A surface built mostly from helices, with leucines, isoleucines and methionines exposed among charged side chains, poses a double problem: a binder must cover the greasy patches while giving the polar groups beside them suitable partners. The target here, a DUF4351 domain-containing protein from Clostridium, offered such a surface to a 70-residue minibinder of four helices. All structures and binding outcomes described here were computed, and none was measured in an assay.

Target sequence: MKNLNGDEKLEYLREKISKGKSLTSEDILALTLIPLMSGKESSSDRSLKSITLAEKIPESNEKLQCLTLLYALLDKFGDEKAKSKFKEVISMTEIGKMIRDEALKEGIQEGIKEGKKEGKAEGKSEMLIKLLIKKFKSVPEEYKERIRKLPEETIDVIATDIFEIDKAEEIEKYF

Starting binder: ETLYERLFKIVKEGNLEHYIRILERIVERAKDPEERKELERLLKALKSLDDETLDKLFEKMYKMGRGEDQ

Here is the predicted structure of the unmutated complex.
């Protein structure tokens, strides 16, 4: 019953996902290899369909495994249309969020190092304020004043938590 | 540990070898010669994702997140 026709495998997986069934390791493997399989549709079209279907997998380690393998195979073997579509899709996924969060974290660390100049005990507080303004577009002046008075350890905690803070008002809990 | 190193571990250490072993078992169990040949081609493609290839890929992903993609 196993079929190497990429179009037929794609339909099988589509139905399984639409019914809410869990994907096995073999299903994940098949979904990542569909762009390389044979079929009546072009490899480019199968690739686009595989990417779209992988995005519909519920958030899980299995989804992350599927997306990373699919990206690796498409980067090596895919055409430019498939690569472009994948970049668009992955930016909306957990992997894209991880990349954005890491880039923000590195910006915070660079800011802390710059604020650590001789004679500037409050460099961390000023950089945190700048990052909060960048994330939330504005920070009430009251909050800025209170942040400048926080212990260095508390400032570090807020900076670490910045990815989990959705609204500037949530900073209140650190005061 | 950088994001690049974390993603590399996910794919290489906890992920790729697992799927290679699964595909190897599927190849071993294939009865149709033409199906087996195609499965072997797919296995070679999966095995071609060596450390150098993955390093370059995840560097591209990292640059994409920083807005430095090309």
């Amino acid at each position: 019953m196993k079929n190497l026709n990429g179009d037929e495998k794609l339909e099988y997986l589509r139905e399984k996902i639409s019914k809410g069934k869990s994907l096995t390791s073999e299903d994940i493997l098949a979904l990542t290899l569909i762009p390389l399989m044979s079929g009546k549709e072009s490899s480019s079209d199968r690739s686009l369909k595989s990417i779209t279907l992988a995005e519909k997998i519920p958030e899980s380690n299995e989804k992350l495994q599927c997306l990373t393998l699919l990206y690796a195979l498409l980067d090596k073997f895919g055409d430019e249309k498939a690569k472009s579509k994948f970049k668009e899709v992955i930016s909306m996924t957990e992997i894209g969020k991880m990349i954005r969060d890491e880039a923000l974290k590195e910006g915070i660390q660079e800011g802390i190092k710059e604020g650590k100049k001789e004679g500037k005990a409050e460099g961390k507080s000023e950089m945190l304020i700048k990052l909060l303004i960048k994330k939330f577009k504005s920070v009430p002046e009251e909050y800025k004043e209170r942040i400048r008075k926080l212990p260095e350890e508390t400032i570090d905690v807020i900076a670490t938590d910045i990815f989990e803070i959705d609204k500037a008002e949530e900073i209140e809990k650190y005061f | 540990e950088t994001l690049y190193e974390r993603l590399f571990k996910i794919v290489k250490e906890g992920n790729l070898e697992h799927y290679i072993r699964i595909l190897e078992r599927i190849v071993e169990r294939a009865k149709d010669p033409e199906e087996r040949k195609e499965l072997e081609r797919l296995l070679k493609a999966l095995k071609s994702l060596d450390d150098e290839t993955l390093d370059k890929l995840f560097e591209k992903m990292y640059k994409m997140g920083r807005g430095e993609d090309q």

Each step applied one or two swaps to the best binder so far, called the reference. The first was Glu35→Thr in helix 3, where the glutamate lay against the target's Leu4. Relative to the reference, it made the predicted interaction far weaker. No reliable bound arrangement emerged, but a short, β-branched threonine may have lacked the reach or suited the helix poorly.

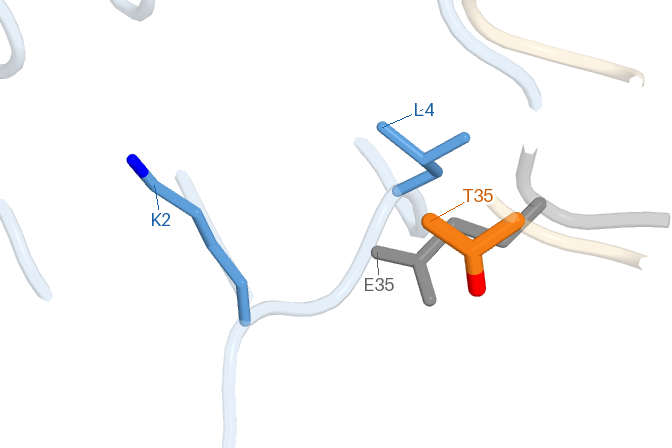
Glu35→Thr overlaid on the reference pose, with the old side chain gray, the new one orange and the target's Lys2 and Leu4 blue. Throughout, dashed lines are the polar contacts of just the one model drawn; some don't hold up in repeat predictions, and the text doesn't count them.

Tyr19→Ile replaced a helix 2 ring that touched the target's Ser25, Ile28, Leu29 and Leu69 and hydrogen-bonded to its Gln65. The swap made modelled binding much weaker, and the binder could not be placed with confidence. Isoleucine probably could not substitute for a broad ring with a polar tip.

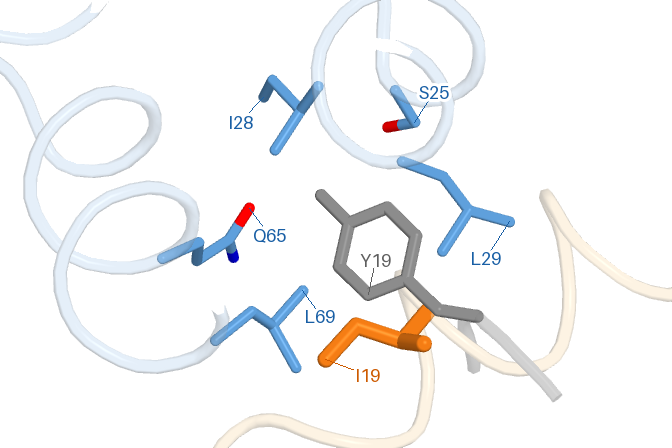
Tyr19→Ile with the target's Ser25, Ile28, Leu29, Gln65 and Leu69.

Leu3→Phe and Leu23→Val came together. In helix 1, Leu3 rested on the target's Met98, Ile99 and Glu102; in helix 2, Leu23 met the target's Leu29. The pair seemed to leave predicted affinity far lower, with no dependable pose. Crowding by the ring or lost reach at valine could have been responsible.

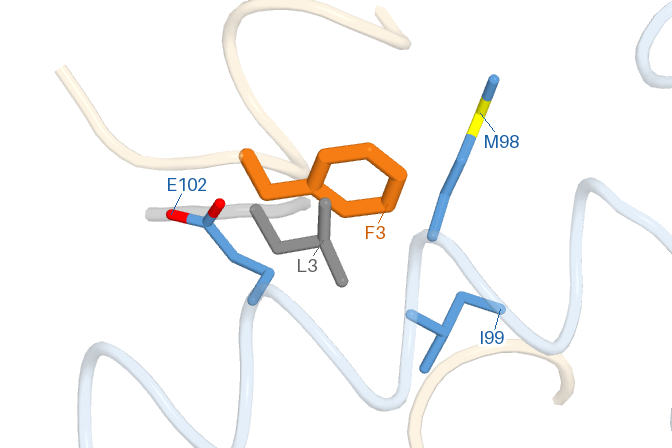
Leu3→Phe with the target's Met98, Ile99 and Glu102.

Arg41→Thr and Tyr62→Trp changed hydrogen-bond donors in helices 3 and 4, which reached the target's Leu36 backbone and Glu106, respectively. For this variant, computed affinity declined sharply. Its placement was uncertain, and although lost hydrogen bonds were a plausible cause, neither swap could be blamed individually.

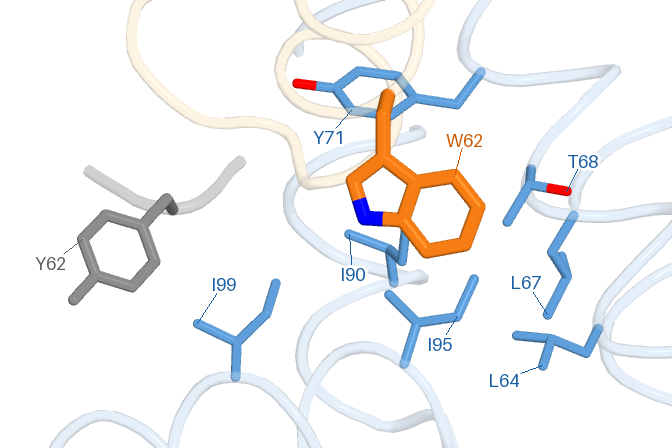
Tyr62→Trp overlaid on the reference pose, with the target's Leu64, Leu67, Thr68, Tyr71, Ile90, Ile95 and Ile99.

Leu23→Met revisited the contact with the target's Leu29. Against the reference, the modelled interaction was neither stronger nor weaker. Methionine kept that contact and also reached the target's Leu33, which the binder's Leu42 gave up, so the packing may simply have changed hands. The swap was not kept.

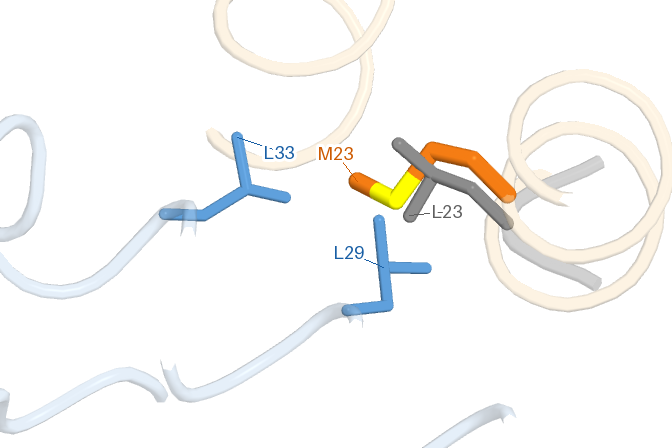
Leu23→Met with the target's Leu29 and Leu33.

Tyr62→Glu put an acid in place of the ring that hydrogen-bonded to the target's Glu106. It made predicted binding weaker. The glutamate found no lasting partner, and packing elsewhere on the target's Leu4, Gln65 and Leu69 was reduced. A negative charge was probably unwelcome near the target's Glu102 and Glu106.

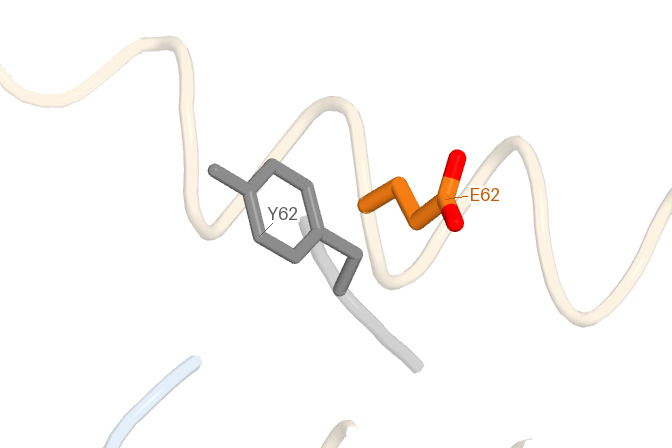
Tyr62→Glu, with the earlier binder overlaid on the new pose and no target residue near enough to draw.

Glu1→Asn and Glu35→Gln turned two acids into amides. The binder's Glu1 had no stable contact, while its Glu35 leaned on the target's Leu4. The pair appeared to leave expected affinity about where it was, and was set aside. Asn1 grazed the target's Glu106 and Gln35 preserved the old packing, suggesting that position 35 did not need a charge.

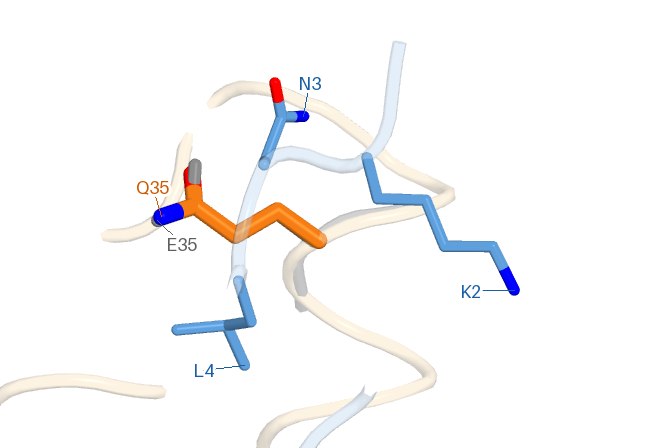
Glu35→Gln with the target's Lys2, Asn3 and Leu4.

Glu35→Met offered the target's Leu4 a long, nonpolar neighbour instead of glutamate. For this variant, predicted affinity fell steeply, and no trustworthy pose was found. Taken with threonine and glutamine, this suggested that the position needed both length and a polar end.

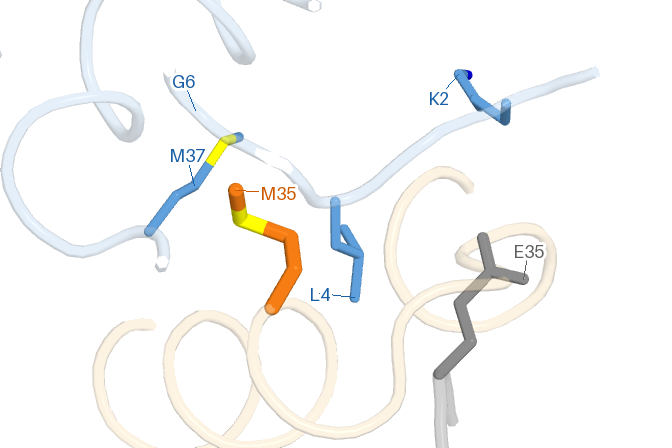
Glu35→Met overlaid on the reference pose, with the target's Lys2, Leu4, Gly6 and Met37.

Leu7→Phe enlarged a helix 1 residue that only brushed the target's Met98. Relative to the reference, still the starting binder, it made the computed interaction stronger. The ring settled on the target's Ile95, and the binder's Arg6 and Ile10 gained packing on the same target helix, although its Ile22 left the target's Ser25. Phenylalanine likely filled hydrophobic space that leucine could not. This variant became the reference.

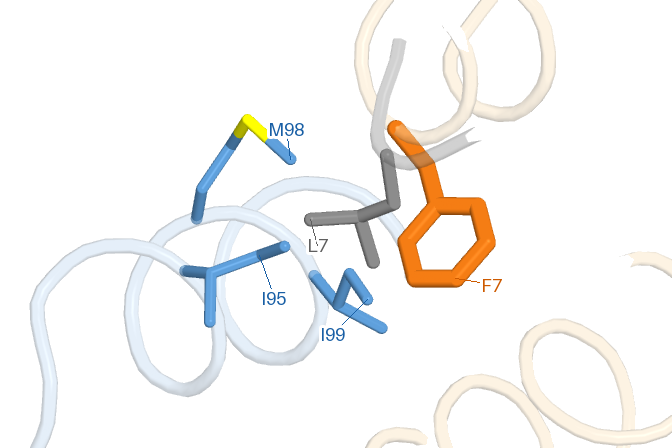
Leu7→Phe with the target's Ile95, Met98 and Ile99.

Leu54→Tyr changed a helix 4 residue with no persistent target contact. It made modelled binding weaker. Tyrosine reached the target's Thr68 and Leu69, but the pose shifted and the binder's Leu3 came away from the target's Met98, Ile99 and Glu102. Accommodating the ring apparently cost more than it gained.

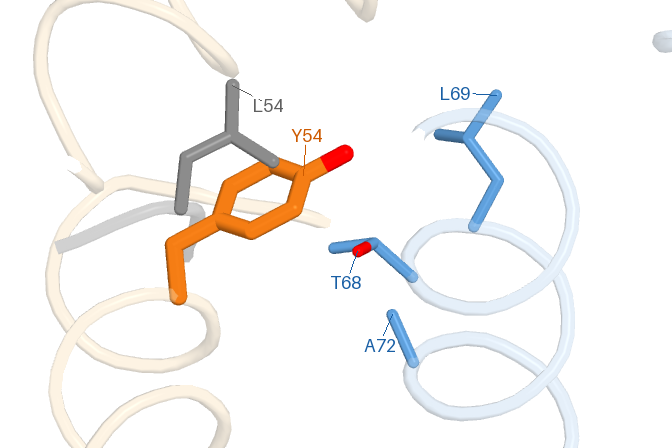
Leu54→Tyr with the target's Thr68, Leu69 and Ala72.

The next step combined Leu54→Tyr with Val11→Ala, trimming a helix 1 residue that lightly touched the target's Ile95. Together they seemed to leave predicted affinity much lower. Tyr54 lay on the target's Thr68 and Ala72, Ala11 skimmed that threonine, and the binder's Ile10 lost the target's Ile95 and Met98. Removing bulk at position 11 probably loosened helix 1 without making useful room.

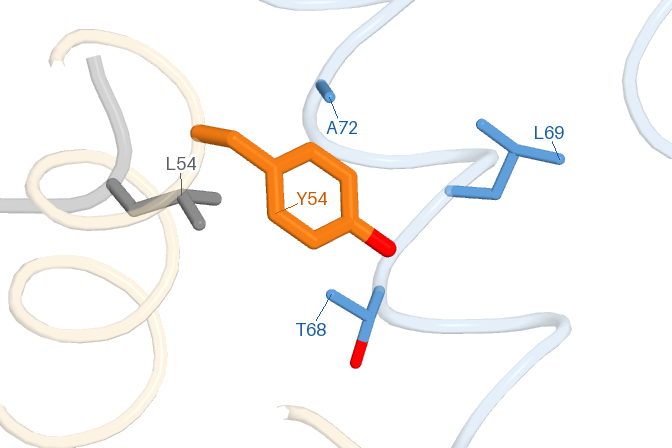
Leu54→Tyr in the double variant, with the target's Thr68, Leu69 and Ala72.

Leu3→Phe was then paired with Arg41→Met, altering the leucine on the target's Met98, Ile99 and Glu102 and the arginine bonded to its Leu36 backbone. Computed affinity for this variant dropped greatly, and the binder's position was unresolved. Methionine could not donate that hydrogen bond, and the ring may have been too bulky, but their effects were not separated.

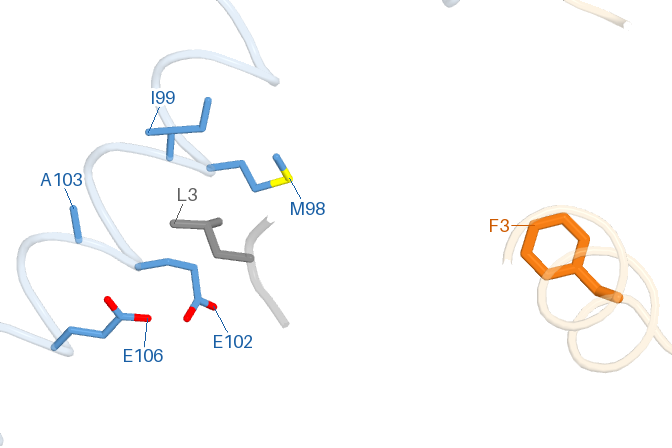
Leu3→Phe overlaid on the reference pose, with the target's Met98, Ile99, Glu102, Ala103 and Glu106.

Leu54→Tyr and Leu57→Ala lay one turn apart in helix 4. Leu54 lacked a steady partner, whereas Leu57 covered the target's Tyr71, Ala72 and Asp75. Compared with the reference, the pair made the predicted interaction stronger. Tyr54 met the target's Thr68 and Leu69, and Ala57 sat against its Ala72. The binder's Phe7 gained the target's Leu64 and Met98, while its Ile10 moved from the target's Ile95 and Met98 to Asn61. Since tyrosine alone had been unfavorable, alanine probably made room for the ring, though it was never tried by itself. Both swaps were carried forward.

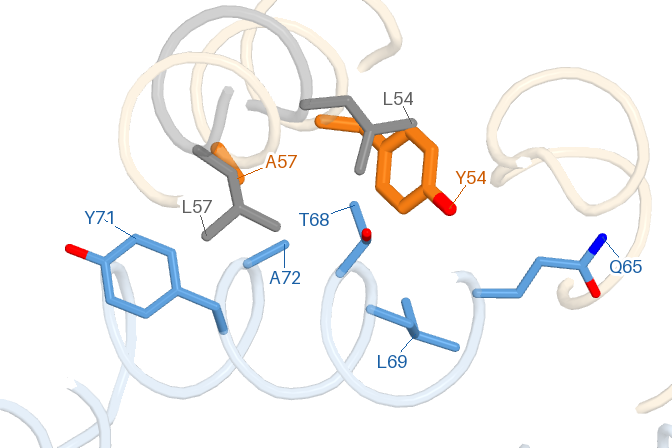
Leu57→Ala and Leu54→Tyr, with the earlier binder overlaid on the new pose, beside the target's Gln65, Thr68, Leu69, Tyr71 and Ala72.

Phe58→His altered a helix 4 ring resting on the target's Thr68. It made expected binding far weaker. Histidine scarcely reached that threonine, the binder's Phe7 lost the target's Met98 and Ile99, and its Met61 traded the target's Ile90 for Tyr71. The smaller, more polar ring may have unsettled the surrounding hydrophobic cluster.

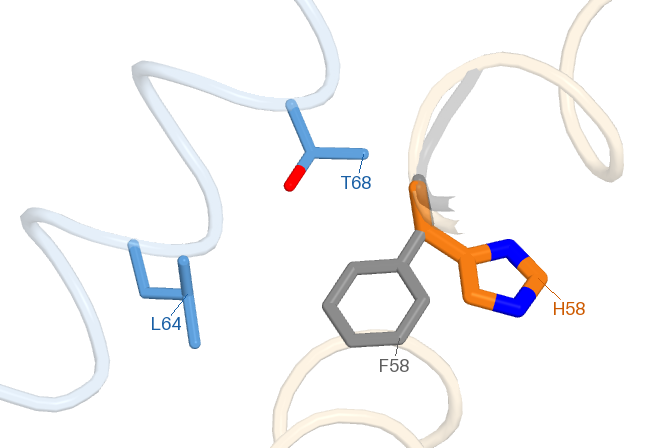
Phe58→His with the target's Leu64 and Thr68.

Ile22→Thr changed a helix 2 residue lying against the target's Ser25, Glu26 and Leu29. It appeared to leave modelled affinity essentially unchanged and was not kept. Threonine held the same partners, perhaps because this partly polar patch accepted either β-branched side chain.

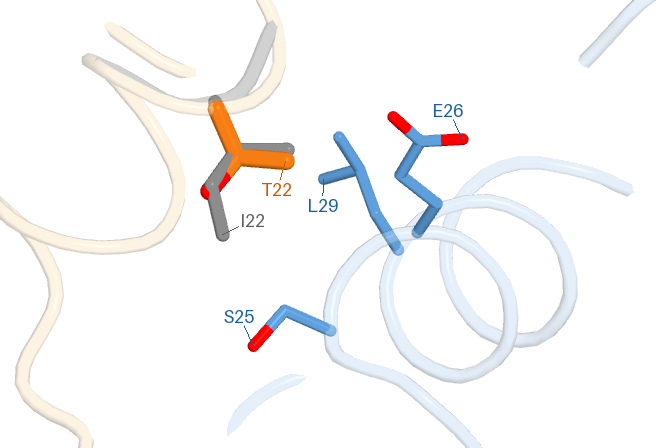
Ile22→Thr with the target's Ser25, Glu26 and Leu29.

Arg6→Leu replaced a helix 1 residue in glancing contact with the target's Met98. For this variant, predicted affinity held steady, and the reference stayed. Leucine made no consistent target contact, suggesting that the position contributed little.

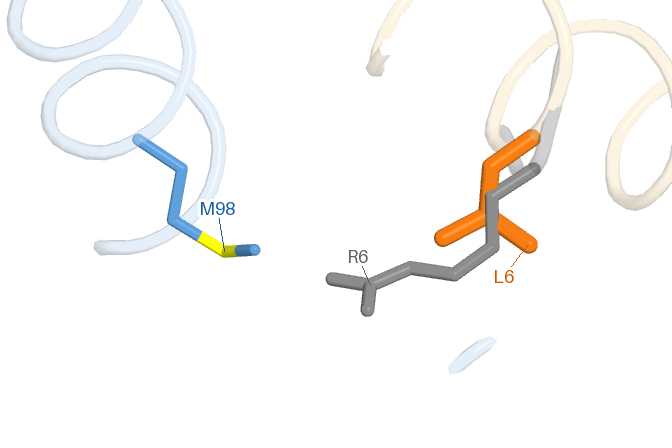
Arg6→Leu with the target's Met98.

The best design overall carried Leu7→Phe, Leu54→Tyr and Leu57→Ala, and was predicted to bind far better than the start.

Final binder: ETLYERFFKIVKEGNLEHYIRILERIVERAKDPEERKELERLLKALKSLDDETYDKAFEKMYKMGRGEDQ

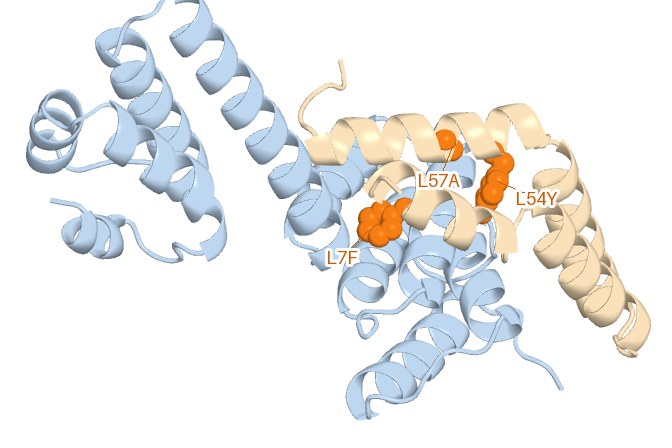
The final complex, with the target pale blue, the binder pale orange and the side chains from Leu7→Phe, Leu54→Tyr and Leu57→Ala as orange spheres.

The predictions favored a binder that laid aromatic rings across the target's helices: Phe7 on the target's Leu64, Ile95, Met98 and Ile99, Tyr19 on its Ile28, Leu29 and Leu69 with a hydrogen bond to Gln65, and Phe58 on its Thr68. Tyrosine at binder position 54 was favored only with a small alanine at 57. Around this core, they favored a long polar side chain at binder position 35 and tyrosine at 62, near the target's glutamates. Keeping the binder's Leu3 and Arg41 also looked prudent, although both were changed only in paired swaps.

Binder positions 6 and 22 tolerated the swaps tried, and 23 accepted methionine. The predictions argued against isoleucine at 19, histidine at 58, threonine or methionine at 35, an acid at 62, and added bulk at 54 without room made beside it.